# Reviewing a minibinder against an Amblyomma Kunitz domain protein

An isoleucine on a β-strand lay at the center of the binding site on the target, a BPTI/Kunitz inhibitor domain-containing protein from the tick genus Amblyomma. Nearby were a methionine, a proline and a loop rich in basic residues.

Target sequence: MKFLSIILLWGLNGVVPSPGDGLAKGEALESQSNGWETNVCFLRKNGNGTICQPLGYEIRYYYHQETDRCISFIPKSCGTTDGNNFAKREDCIKKCMPFSHCLVKKTGRKNNTNEGYTYLLGPDMCISAKYGVNAKYWPNANRFHTSYECHNTCAPGEPRK

Starting minibinder, 82 residues: MESYYGLYAGEDGKVYLDEISDEAIKALIVLKEKAMAYNLDNEELQQLVYFFAQVAEETGGSLSDEEVFNEALKRFEEYKRQ

This is the structural model for those sequences.
Amino acid sequence: MKFLSIILLWGLNGVVPSPGDGLAKGEALESQSNGWETNVCFLRKNGNGTICQPLGYEIRYYYHQETDRCISFIPKSCGTTDGNNFAKREDCIKKCMPFSHCLVKKTGRKNNTNEGYTYLLGPDMCISAKYGVNAKYWPNANRFHTSYECHNTCAPGEPRK
Amino acid sequence: MESYYGLYAGEDGKVYLDEISDEAIKALIVLKEKAMAYNLDNEELQQLVYFFAQVAEETGGSLSDEEVFNEALKRFEEYKRQ
Repeated sequence: MKFLSIILLWGLNGVVPSPGDGLAKGEALESQSNGWETNVCFLRKNGNGTICQPLGYEIRYYYHQETDRCISFIPKSCGTTDGNNFAKREDCIKKCMPFSHCLVKKTGRKNNTNEGYTYLLGPDMCISAKYGVNAKYWPNANRFHTSYECHNTCAPGEPRK
Repeated sequence: MESYYGLYAGEDGKVYLDEISDEAIKALIVLKEKAMAYNLDNEELQQLVYFFAQVAEETGGSLSDEEVFNEALKRFEEYKRQ
């Protein structure tokens, strides 16, 4: 690590971030100081929940940039839930994944023969449907050959411990 | 017979989403909210939705969504005990 921690004073005297505001400073980006803060999708996960006692009952969501997914987690602390922290996966997907096929469900018809799954944004669940022989599947559409693929893609959660 | 809510219970024990239906989406939202209290995994949730679709089809809209859910949950709990 070659940078110096002399930037600690920027909150007092030099609140204007330097050019290259996405520069990988080793600390979490704070959302309070500049005009790009409305894009919370690029901030470090805020792991807080709104329920302090008991902890561990609330489910919240964050955008994971490396995998382009909105991932559920169970908060281990409480506090403000600003930044990269969402009450519903739907809000995270609409904000951070606005072009994802996860946003557009694909219903089926009884007389079709090919079983698949589609993600339903509002209920935040994958459900089976019957598709035609020419149906498009992920990554080109919100259809999956397995429930596991559907959940891993559109409704992932953090691994259980 | 048309699927109620746009959901139908298949002979294979799975639930399927037929045509796009706003009523089905609303019902599934309510179901999911109520089901969150029961800490179901994805497979268990699918089984509960199967029973929800089954009850909705059998009752043909004569029951409220809450009544359909309560009966579906009862069947799900009985199924798990087997």

The binder's second strand lay against that isoleucine, target Ile127, and the loop after it ran alongside target Lys105 to Lys110. Its first helix covered target Pro123, and its second reached target Met125, Cys126 and His151. All structures and binding effects described here were predicted by computation, and none was measured in a laboratory.

## 1. N42Y

The first mutant put tyrosine in place of Asn42, a second-helix residue that hydrogen-bonded to target His151 and rested against it. Predicted affinity fell sharply. Tyr42 still leaned on the histidine but bonded to the target's Cys126 backbone instead. Elsewhere, binder Tyr16 gained a hydrogen bond to target Glu115, and binder Leu17 lost its backbone bond to target Gly108. The bulky ring may have shifted the binder's seating.

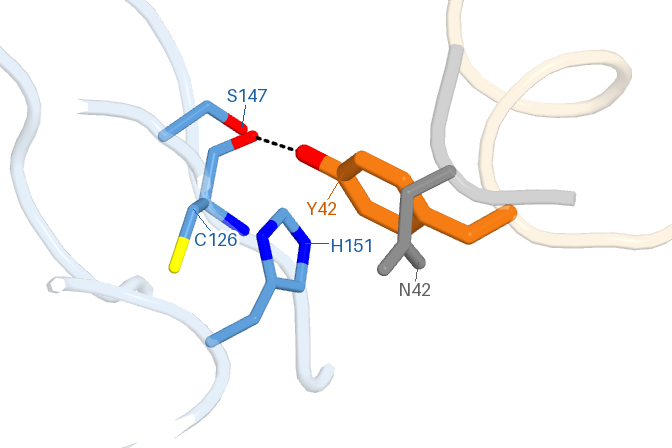
N42Y beside target Cys126, Ser147 and His151, with the old side chain gray, the new one orange and target residues blue. The close-ups each come from a single predicted structure, whose polar contacts are dashed; the text counts only contacts that most of the models share.

## 2. D18E+L28R+V49G

In the starting binder, loop residue Asp18 skirted target Thr107 to Lys110, Leu28 in the first helix sat on target Pro123, and Val49 in the second grazed target Met125 and Ile127. Changing all three was computed to be highly unfavorable. The mutant could not be placed reliably. Arginine on a nonpolar patch was one plausible cause, but no mutation could be singled out.

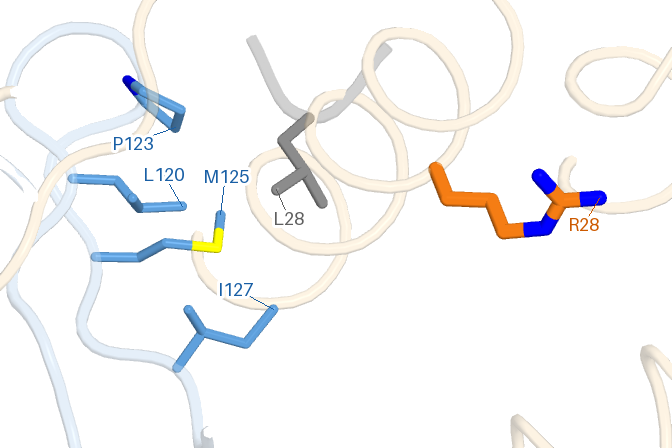
L28R, superimposed on the earlier design's pose, with target Leu120, Pro123, Met125 and Ile127.

## 3. V49N

Binder Val49, at the fringe of target Met125 and Ile127, became asparagine. The mutant was predicted to bind worse than the start. Asn49 only brushed the methionine, binder Leu17 lost contact with target Thr107 and Gly108, and binder Asn42 no longer rested against target His151. A polar amide probably suited this greasy surface less well than valine.

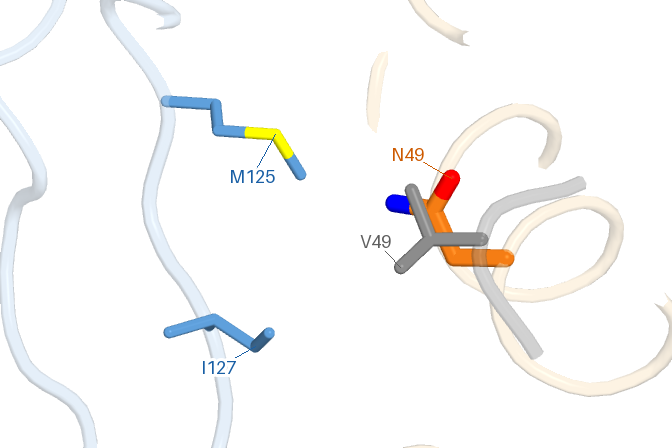
V49N near target Met125 and Ile127.

## 4. D18Y

Tyrosine replaced binder Asp18, which had only slight contact with target Thr107 to Lys110. Predicted affinity decreased greatly, and no dependable binding mode emerged. With target Arg109 and Lys110 nearby, the aspartate may have supplied an electrostatic attraction that needed little direct contact.

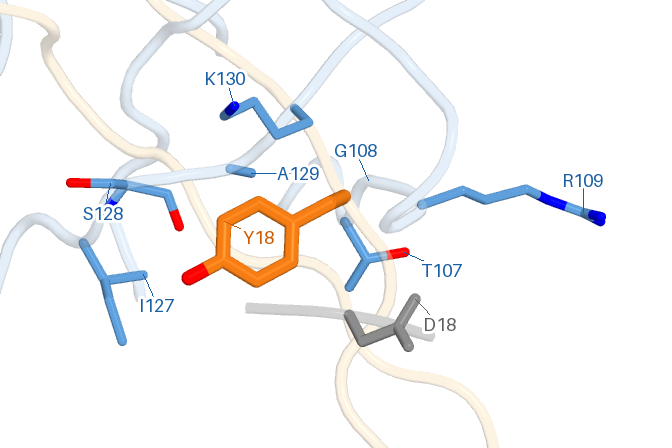
D18Y, overlaid on the earlier design's pose, with target Thr107 to Arg109 and Ile127 to Lys130.

## 5. L28F

Binder Leu28, which lay against target Pro123, was exchanged for phenylalanine. This mutant was predicted to bind far worse than the start. Its position on the target was uncertain, so contacts offered no explanation. Both side chains are hydrophobic, which suggested that the larger, rigid ring was a poor fit.

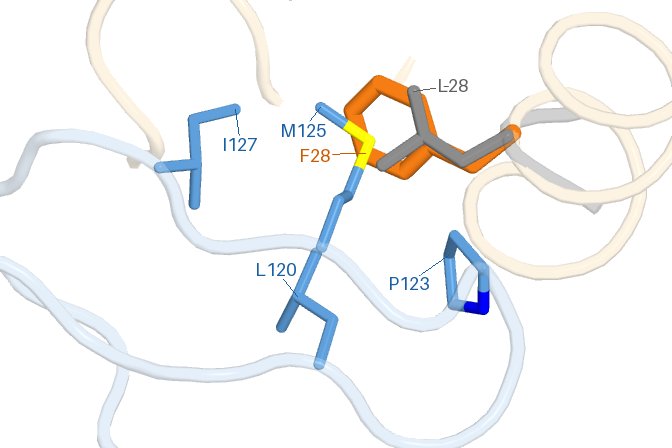
L28F among target Leu120, Pro123, Met125 and Ile127.

## 6. D18A

Binder Asp18, at the edge of the target's basic loop, was trimmed to alanine. The result was a steep fall in predicted affinity, with no trustworthy placement. Since a small neutral residue fared as poorly as a large one, loss of the carboxylate seemed a likelier cause than crowding.

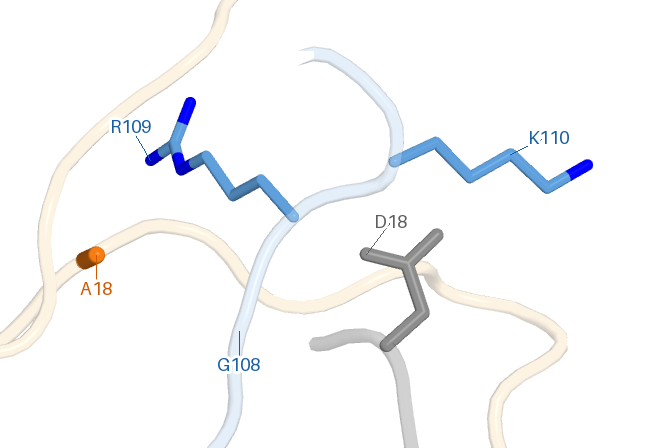
D18A, set onto the earlier design's pose, with target Gly108, Arg109 and Lys110.

## 7. N42E

Glutamate took the place of binder Asn42, the hydrogen-bonding and packing partner of target His151. Predicted affinity rose, and this mutant became the current lead. Glu42 kept both interactions, while binder Leu17 lost its backbone bond to target Gly108. The contacts did not explain the gain, although a flexible carboxylate may have partnered the histidine better than either asparagine or tyrosine.

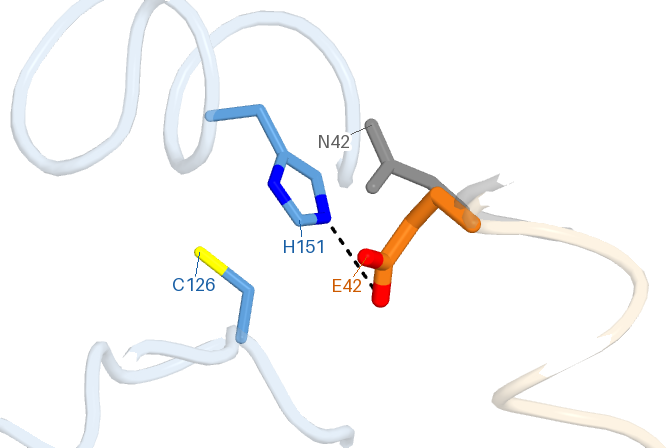
N42E with target Cys126 and His151.

## 8. V15S

With N42E carried forward, Val15 in the binder's second strand, which pressed on target Ile127, became serine. The mutation was computed to be unfavorable. Ser15 scarcely reached target Ile127 and Ser128, and binder Lys32 lost its salt bridge to target Asp124. A hydroxyl beside the isoleucine probably gave nothing in return for the lost nonpolar contact.

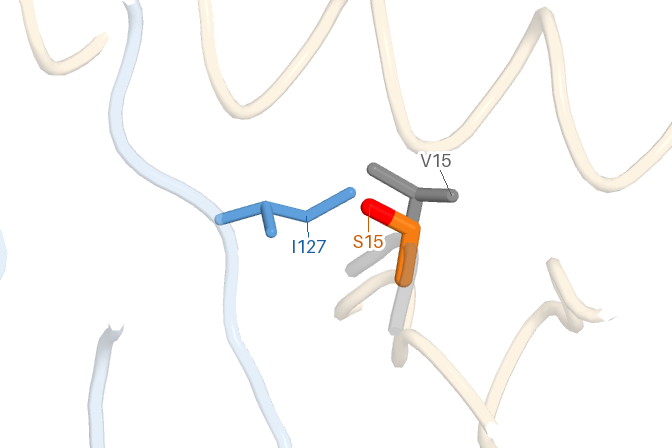
V15S next to target Ile127.

## 9. I20D+N39G+E77R

Of the binder residues changed here, Ile20 lay in a loop against target Lys105 and Thr107, Asn39 in another loop grazed target Arg160, and Glu77 in the third helix had no lasting target contact. Predicted affinity was essentially unchanged, so N42E remained the current lead.

Asp20 formed a salt bridge with target Lys105, stayed against target Thr107 and added a backbone hydrogen bond to it. Gly39 and Arg77 made no stable contact. Binder Leu28 reached target Ile127, but binder Lys32 lost its bridge to target Asp124, so gains and losses may have canceled.

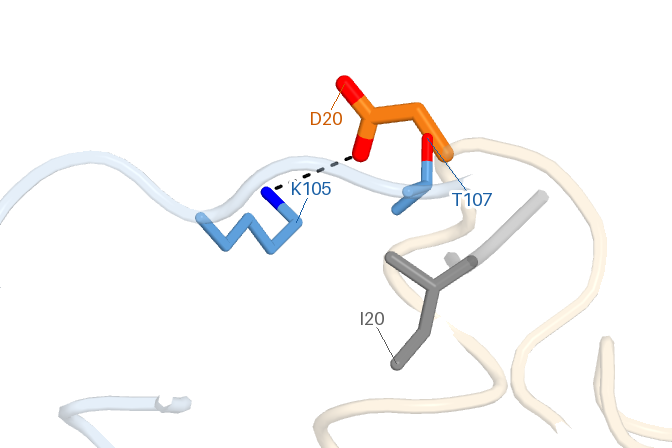
I20D beside target Lys105 and Thr107.

## 10. L7M+Y16F+K32P

Binder Leu7 lightly touched target Ile127, while binder Tyr16 spread across target Glu115 and Ser128 to Lys130. Lys32, in the binder's first helix, bonded to the backbone of target Pro123 and Asp124 and paired with the latter's charge. Together the three mutations were computed to be strongly unfavorable, leaving no reliable complex. Proline was the natural suspect, because it disrupts helices and lacks lysine's amine, but it was not tested alone.

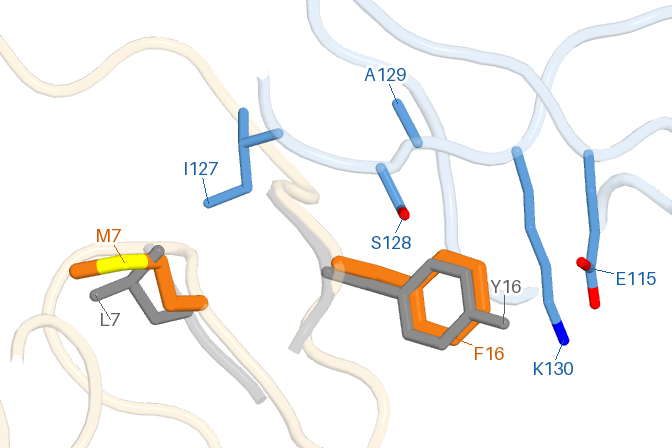
Y16F and L7M with target Glu115 and Ile127 to Lys130.

## 11. D18Y+L28V+K32H

In the current lead, Asp18 hydrogen-bonded to the target's Lys110 backbone, Leu28 covered target Pro123 and Met125, and Lys32 held target Pro123 and Asp124. Replacing the three made predicted affinity fall a long way. The binding geometry was unresolved. D18Y had been damaging by itself and might have sufficed, leaving the effects of the shorter valine and histidine unknown.

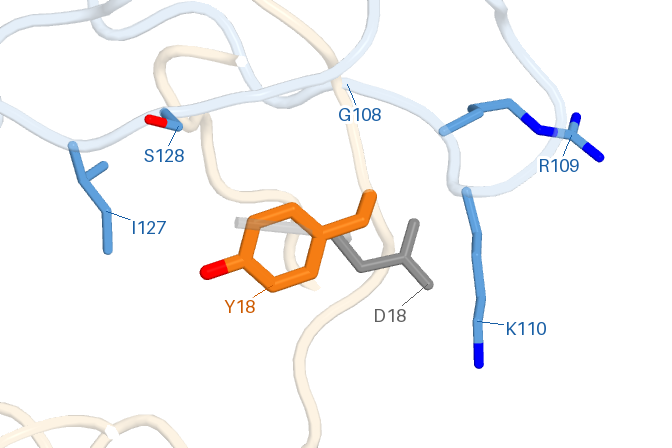
D18Y, placed on the earlier design's pose, with target Gly108 to Lys110, Ile127 and Ser128.

## 12. I29T+Q46E+A53S

Binder Ile29 rested on target Gly122 and Pro123. In the binder's second helix, Gln46 hydrogen-bonded to the target's Cys126 backbone, and Ala53 had no persistent partner. The triple mutant was predicted to bind much worse than the current lead. Thr29 kept only a faint contact, Glu46 lost the bond and merely skimmed target Tyr117 and Ser128, and Ser53 stayed unengaged. A carboxylate cannot donate a hydrogen bond as an amide can, which may have mattered alongside the lost packing.

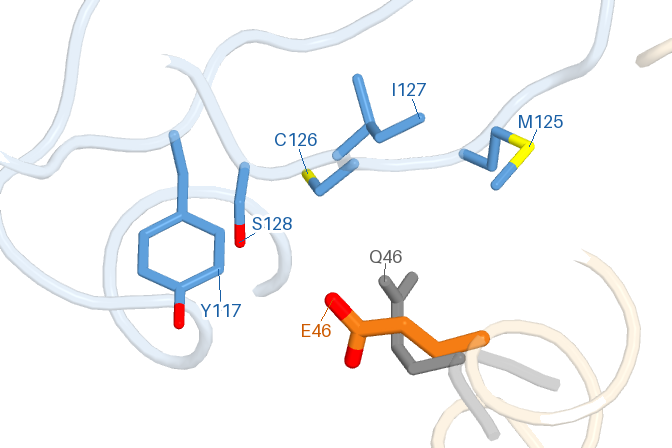
Q46E with target Tyr117 and Met125 to Ser128.

## 13. Q46N

This mutation shortened binder Gln46, partner of the target's Cys126 backbone, by one methylene. A large decrease in predicted affinity followed. Asn46 hovered near target Met125, Cys126 and Ser147 without making the hydrogen bond. The amide apparently needed glutamine's full reach.

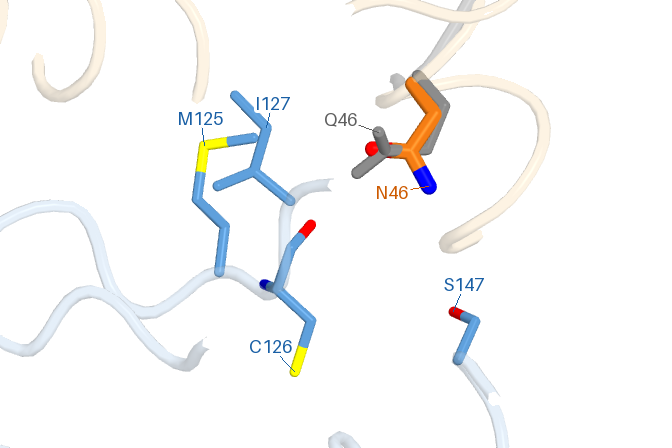
Q46N near target Met125, Cys126, Ile127 and Ser147.

## 14. D18E

Binder Asp18, bonded to the target's Lys110 backbone, was lengthened to glutamate. Predicted affinity decreased. Glu18 lost that bond and met the loop only loosely. Binder Leu17 regained its bond to target Gly108, but binder Leu28 left target Met125, and the salt bridge to target Asp124 opened. The penalty was milder than alanine or tyrosine had incurred in the starting design, suggesting that both charge and length counted.

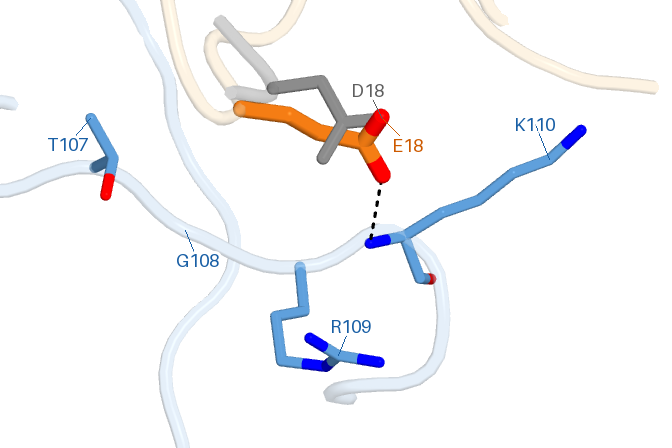
D18E alongside target Thr107 to Lys110.

## 15. V15A+E19Y+I20D

In the current lead, Val15 contacted target Ile127, Glu19 brushed target Thr107 and Gly108, and Ile20 leaned on target Lys105 and Thr107. With all three changed, predicted affinity increased, making this mutant the current lead.

Asp20 kept both neighbors and added a salt bridge to target Lys105, whereas Ala15 and Tyr19 made only marginal contacts. Binder Tyr16 gained a hydrogen bond to target Glu115, and binder Asp18 and Glu42 settled against target Lys110 and Ser147, respectively, although binder Leu45 left target Met125. Moving the negative charge from position 19 to 20 may have matched the basic loop better. Alanine might have been less disruptive than serine, or its cost might have been masked.

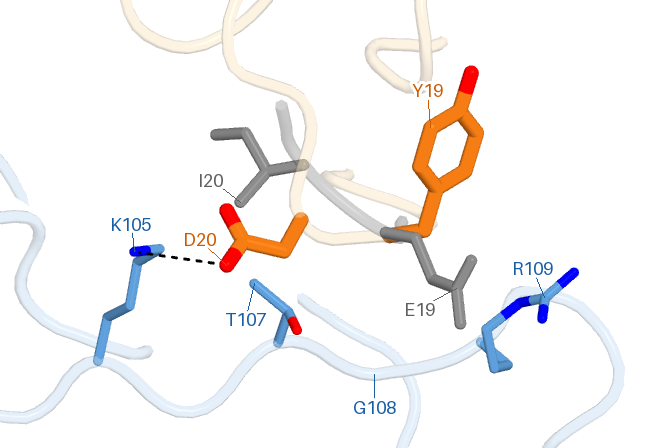
I20D and E19Y with target Lys105 and Thr107 to Arg109.

## 16. Y19E

Binder Tyr19, in light contact with target Thr107 to Arg109, reverted to glutamate. The reversion was computed to be unfavorable, and tyrosine stayed. Glu19 made a backbone bond with target Gly108 and binder Ile25 reached target Lys105, but binder Asp20 lost its salt bridge and its packing against target Thr107. The bridge to target Asp124 also broke. Tyrosine therefore seemed to help indirectly, perhaps by avoiding three consecutive acidic residues.

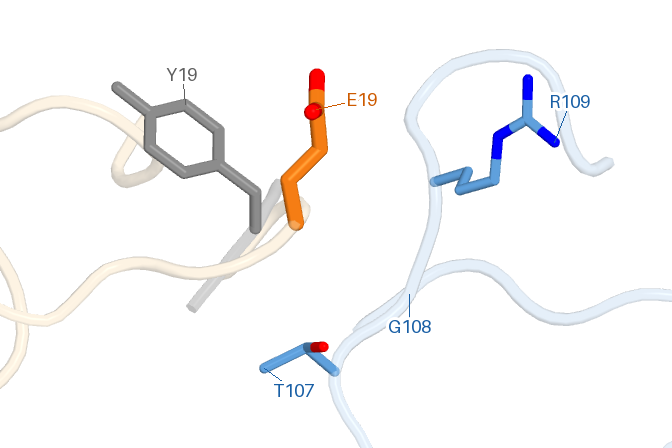
Y19E beside target Thr107, Gly108 and Arg109.

## The final design and what the predictions favored

The best design was mutant 15, carrying V15A+E19Y+I20D+N42E. It was predicted to bind far better than the start, with a confidently modelled interface.

Final sequence: MESYYGLYAGEDGKAYLDYDSDEAIKALIVLKEKAMAYNLDEEELQQLVYFFAQVAEETGGSLSDEEVFNEALKRFEEYKRQ

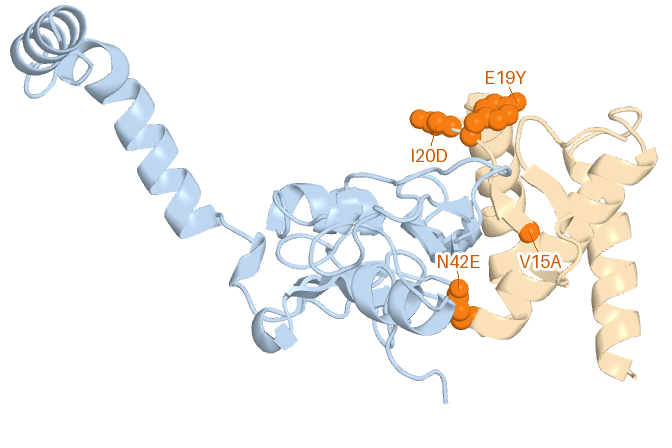
The final complex, with the target pale blue, the binder pale orange and side chains changed from the start as orange spheres.

Opposite the target's basic loop, the predictions favored short, spaced acids: binder Asp18 for target Arg109 and Lys110, and binder Asp20 for target Lys105, separated by tyrosine rather than glutamate. Asp20 was only tested in combination.

The nonpolar center called for aliphatic side chains, with binder Leu17 on target Leu120 and Ile127, binder Ile25, Leu28 and Ile29 around target Pro123, and binder Val49 on target Met125. Around it, binder Tyr16 covered target Ser128 to Lys130, and binder Lys14 and Lys32 paired with target Glu115 and Asp124. The predictions also favored glutamate at binder position 42 for target His151, and glutamine at 46 for the target's Cys126 backbone.

The binder changes to avoid, on this computed evidence, were replacing Asp18, shortening Gln46, placing aromatic rings at 28 or 42, and introducing small polar residues at 15 or 49.